User: How can a small protein grip a site that mixes greasy helical surfaces with an exposed strand edge? The target is a surface antigen domain-containing protein from Paraburkholderia, and the binder has 64 residues.

Target: MLKSPRILSGLAAAFLLSAGSAAQAANLGFLNDTPASWMTPADYKSLASAVRDSIANKSDGETSNWNNDGLRNPVKMEATITPNKTQKDGDKTCRDSEVVVTAKGQSMTLRPQFCRVGSGAWVYQKKH

Starting binder: QEDDHDYIEFEYKPKDGPYRIFIDLDKRTAIVYDNKNSSEEYELDDKQYRKYRNFAKILFRAIQ

Advisor: It must bury nonpolar side chains while satisfying backbone hydrogen bonds. The starting binder pairs its first strand with the target's edge and lays its helix across hydrophobic residues. All structures and binding effects here are computed, not measured. Each variant is compared with the template, the best design so far.

User: What about E11Q, K15E, E41S and F60L? Glu11 bonds to target Thr109 and Arg111, Phe60 contacts target Leu110, Pro112 and Tyr124, and the other two make no lasting contact.

Advisor: Computed binding goes down. The binder shifts, Gln11 pairs with target Ser107, and Leu60 retains only Tyr124. Lost packing may contribute, but no substitution is isolated.

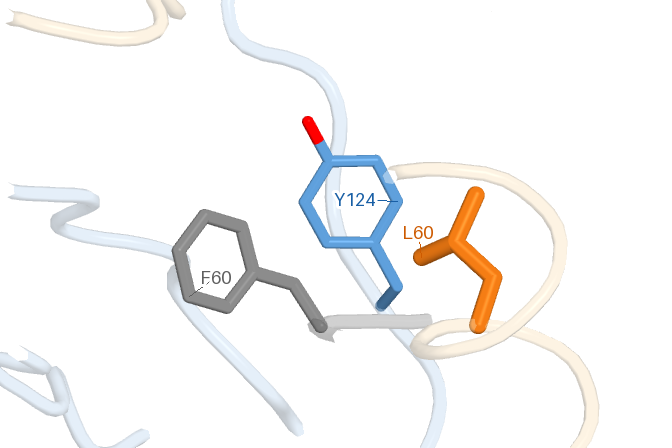
F60L near target Tyr124, with the old side chain gray, the new orange and target residues blue. Only one of the repeated predictions is pictured each time, with dashes for its possible hydrogen bonds; the text counts only contacts that most of the models share.

User: And V32I, in the third strand, where valine touches target Phe30?

Advisor: Predicted binding is essentially unchanged. Isoleucine also reaches target Leu28, to no evident benefit, so the template stays.

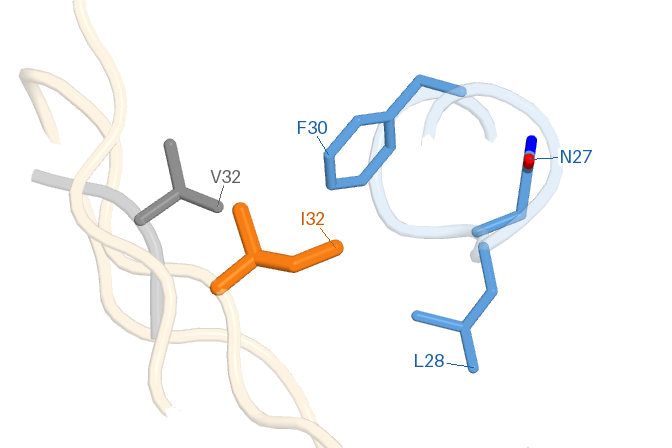
V32I with target Asn27, Leu28 and Phe30.

User: In the first strand, Tyr7 rests against target Lys127 and Glu9 forms a salt bridge with it. What do Y7K and E9K do?

Advisor: Computed binding holds level, and neither is kept. The binder repositions, with Lys9 replacing Glu11 as backbone partner of target Thr109. New contacts apparently offset those lost.

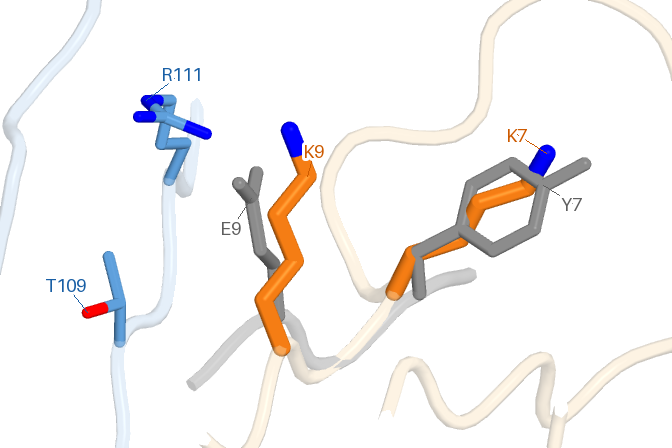
Y7K and E9K with target Thr109 and Arg111.

User: How about I21V with A62L? Ile21, in the second strand, touches target Phe30, while helical Ala62 has no regular partner.

Advisor: The pair is predicted to strengthen binding and enters the template. Val21 keeps Phe30, while Leu62 meets target Ala48 and its backbone bonds to Arg52. Extra burial is a plausible, unisolated cause.

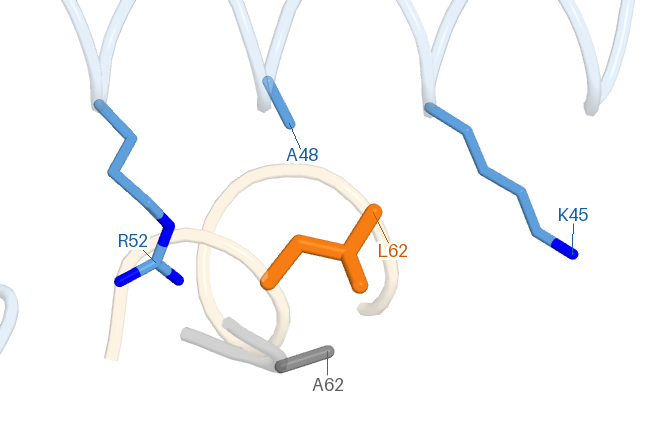
A62L with target Lys45, Ala48 and Arg52.

User: What follows from F10I and E11V? Phe10 lies against target Met108 and Leu110, and Glu11 holds Thr109 and Arg111.

Advisor: Computed binding goes up, and both are kept. In a shifted pose, Ile10 touches target Thr34 and Val11 pairs with Ser107. These branched side chains favor strands, which may help; Glu11's salt bridge appears dispensable.

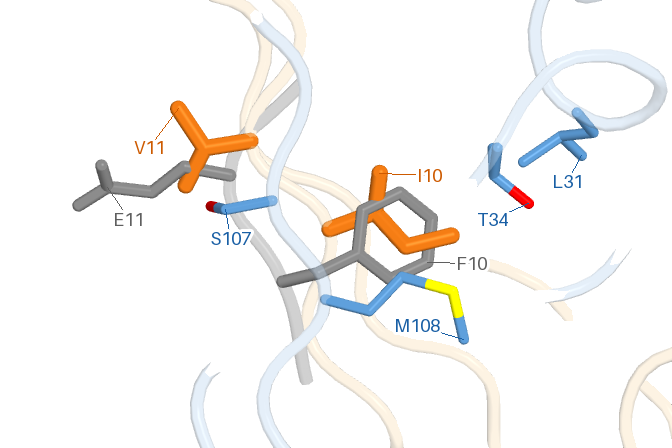
F10I and E11V with target Leu31, Thr34, Ser107 and Met108.

User: Helical Phe55 sits among target Ala36, Met39, Tyr44, Met108 and Leu110. What does F55Y do?

Advisor: It is predicted to weaken binding greatly. Tyrosine keeps the same neighbors, so the likely cost is burying a hydroxyl in a snug, greasy pocket.

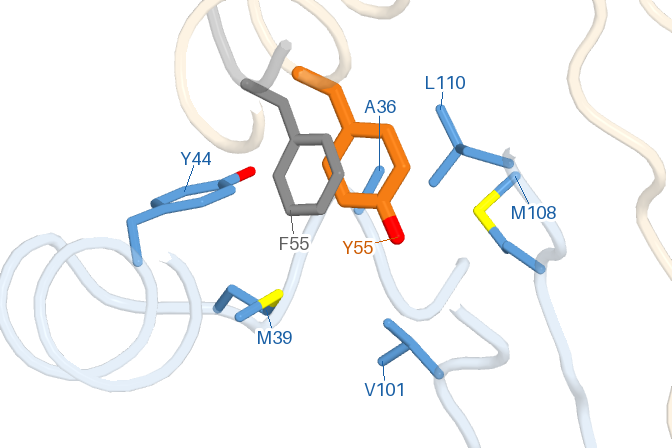
F55Y with target Ala36, Met39, Tyr44, Val101, Met108 and Leu110.

User: And D46E, at a helix position with no persistent target contact?

Advisor: Computed binding hardly moves. Glutamate keeps the charge and also finds no partner; the template stands.

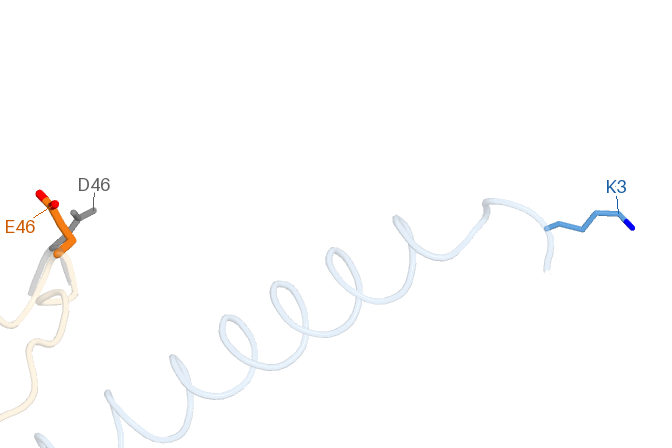
D46E with target Lys3.

User: What about E43D, in the fourth strand, where glutamate is likewise unengaged?

Advisor: There is no appreciable predicted change, and it is not adopted. Aspartate only grazes target Leu28.

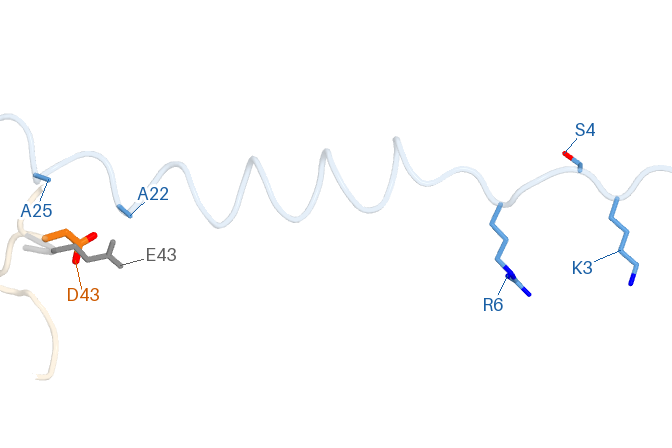
E43D with target Lys3, Ser4, Arg6, Ala22 and Ala25.

User: Glu2, in the opening loop, has no stable partner either. Does E2Q matter?

Advisor: Predicted binding stays level, as does the template. Glutamine is also unengaged, suggesting this charge matters little.

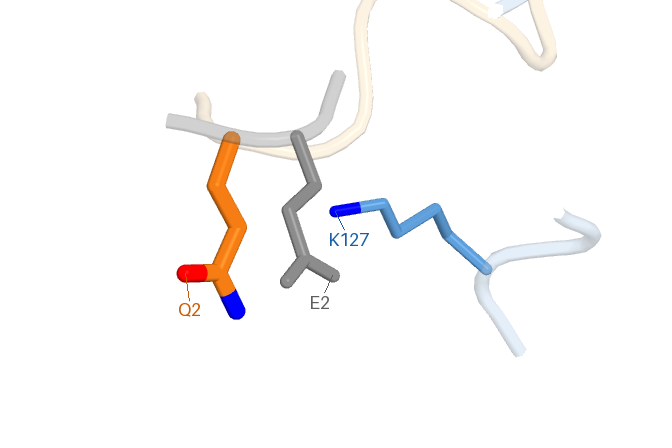
E2Q with target Lys127.

User: Consider D6R, E41K, L44Y and F60V. On the target, Asp6 bonds to Lys127's backbone, Glu41 pairs with Arg6, Leu44 brushes Leu31, and Phe60 covers Leu110, Pro112 and Tyr124.

Advisor: Together they are predicted to weaken binding. The binder moves, both acidic residues' interactions vanish, and Val60 keeps only Tyr124. The binder's new Tyr44 reaches target Leu28, apparently too little compensation.

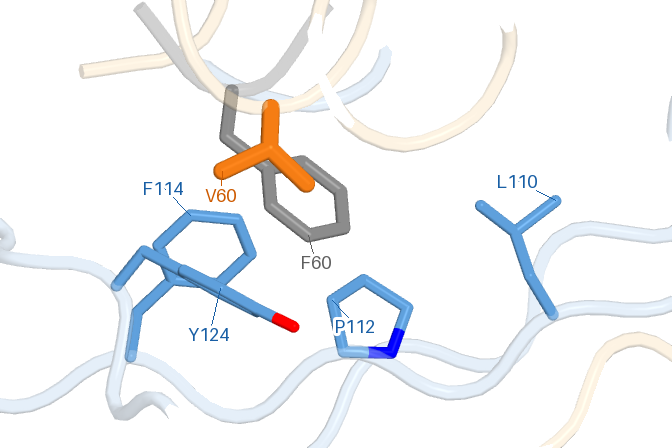
F60V with target Leu110, Pro112, Phe114 and Tyr124.

User: And L59I? This helical leucine nestles against target Tyr44, Leu47 and Ala48.

Advisor: Computed binding drops. Isoleucine merely skims Leu47, probably because branching nearer the backbone fits this hollow poorly.

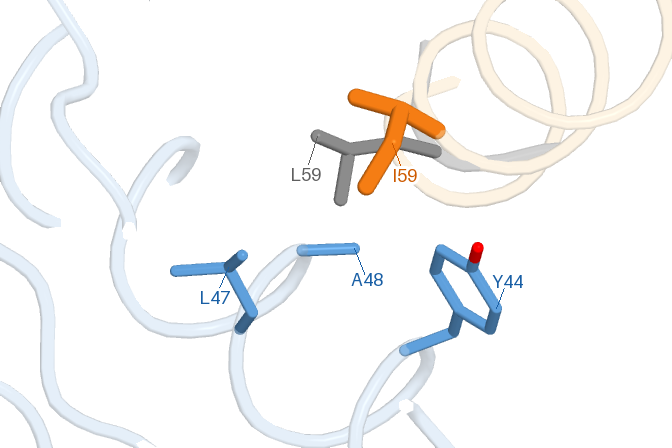
L59I with target Tyr44, Leu47 and Ala48.

User: What about R20K, in the second strand, where arginine has no lasting hold on the target?

Advisor: Computed binding rises, and Lys20 joins the template. It has no partner either, though binder Tyr12 and Pro18 gain contacts with target Phe30. Any effect seems indirect, and its own contacts cannot explain it.

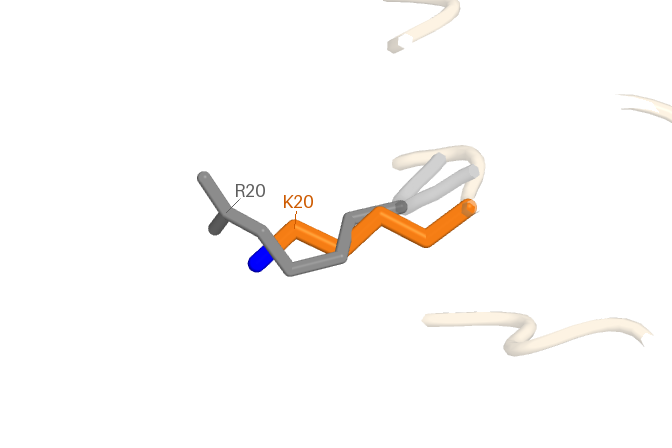
R20K, with no target residue close enough to draw.

User: How do E40Y and F60T fare? Glu40 is unengaged, while Phe60 contacts target Leu110, Pro112 and Tyr124.

Advisor: Predicted binding is about the same, and the template stays. Tyr40 finds no partner, but Thr60 touches target Pro112, Phe114 and Tyr124. Binder Leu62 gains neighbors, perhaps compensating for the lost ring.

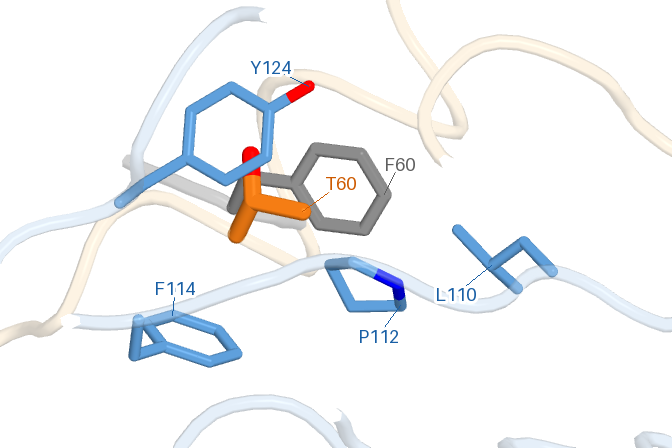
F60T with target Leu110, Pro112, Phe114 and Tyr124.

User: And I8N with F60K? Ile8, in the first strand, shares target Leu110 with Phe60.

Advisor: Computed binding falls sharply. The binder shifts, Asn8 hydrogen-bonds to target Tyr124, and Lys60 touches only that residue. Putting polar and charged groups on a greasy patch is probably costly, though their shares are unknown.

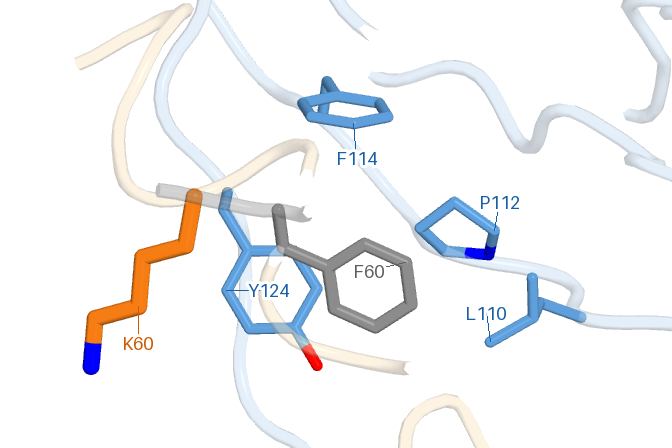
F60K with target Leu110, Pro112, Phe114 and Tyr124.

User: What of D3E, Q48L, A56V and I63V? Asp3 is unengaged. Along the helix, Gln48 bonds to target Leu28's backbone and touches Leu31, Ala56 grazes Leu110, and Ile63 meets Ala48, Val51, Arg52 and Phe114.

Advisor: The set is predicted to strengthen binding and is carried forward. Leu48 lies against target Leu28 and Leu31, Val56 reaches Tyr124, Val63 keeps the same partners, and Glu3 stays free. Added hydrophobic coverage may explain the joint gain.

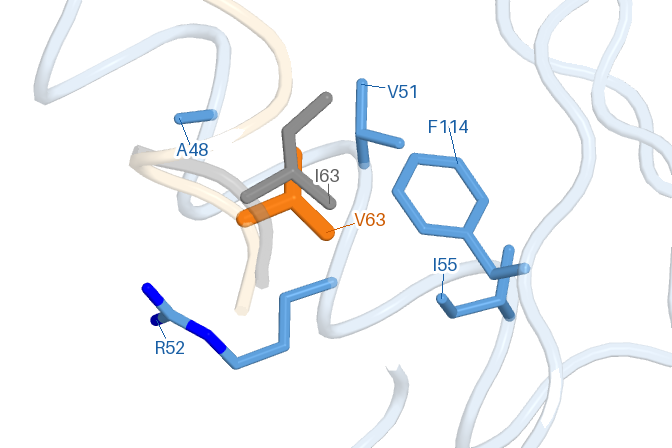
I63V with target Ala48, Val51, Arg52, Ile55 and Phe114.

User: What about V11I and F55P? Val11 pairs with target Ser107, and Phe55 fills the pocket between target Ala36 and Leu110.

Advisor: Computed binding goes down steeply. Ile11 keeps its backbone bond, but in the altered pose Pro55 touches only target Tyr44. Proline likely empties the pocket and distorts the helix, although it is not tested alone.

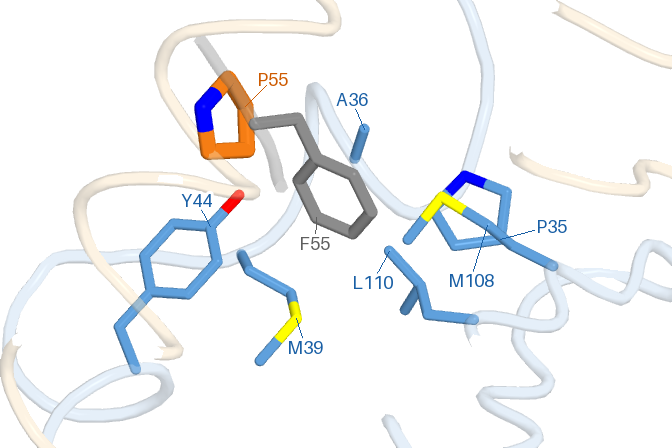
F55P with target Pro35, Ala36, Met39, Tyr44, Met108 and Leu110.

User: And Y7N? Tyr7 now only brushes target Thr109 and Arg111.

Advisor: It is predicted to strengthen binding and is kept. Asn7 makes little contact itself, but binder His5 regains target Asp96 and Gln113. The neighboring loop may settle better, though the contacts leave the reason uncertain.

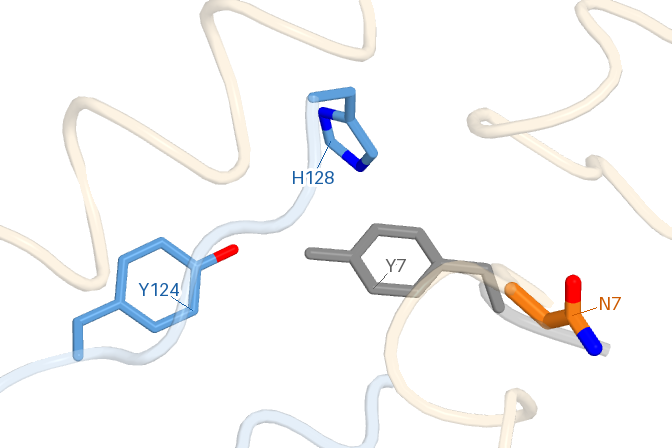
Y7N with target Tyr124 and His128.

User: Which design comes out best, and what does this target want?

Advisor: The Y7N variant leads, with a confidently modelled interface and far stronger predicted binding than the start.

Final binder: QEEDHDNIEIVYKPKDGPYKVFIDLDKRTAIVYDNKNSSEEYELDDKLYRKYRNFVKILFRLVQ

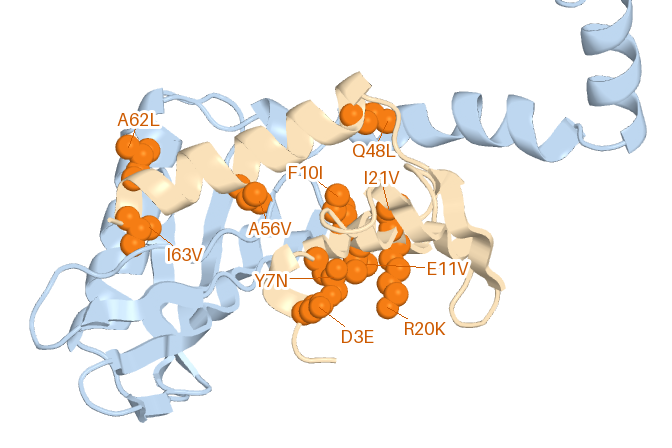
The final complex, target pale blue and binder pale orange, with side chains that differ from the start as orange spheres.

The predictions favor a hydrophobic helix face beside a paired strand. On the binder's helix, they favor Phe55 in the pocket lined by target Met39, Tyr44 and Met108, and Leu59 against target Leu47 and Ala48. Phe60 suits the patch around target Pro112 and Tyr124, although threonine is tolerated in one combination. Nonpolar residues at binder positions 48, 56, 62 and 63 extend this face, with support only from combined substitutions.

Binder residues 9, 11 and 13 supply backbone bonds to target Thr109, Ser107 and Gly105. Nonpolar Ile8 and Ile10 cover target Met108, while Tyr12 and Val21 cover target Phe30. Away from the core, the predictions prefer Asn7 and Lys20, for unclear reasons. They argue against tyrosine at 55 and isoleucine at 59 and, less directly, against proline at 55 or asparagine at 8 together with lysine at 60.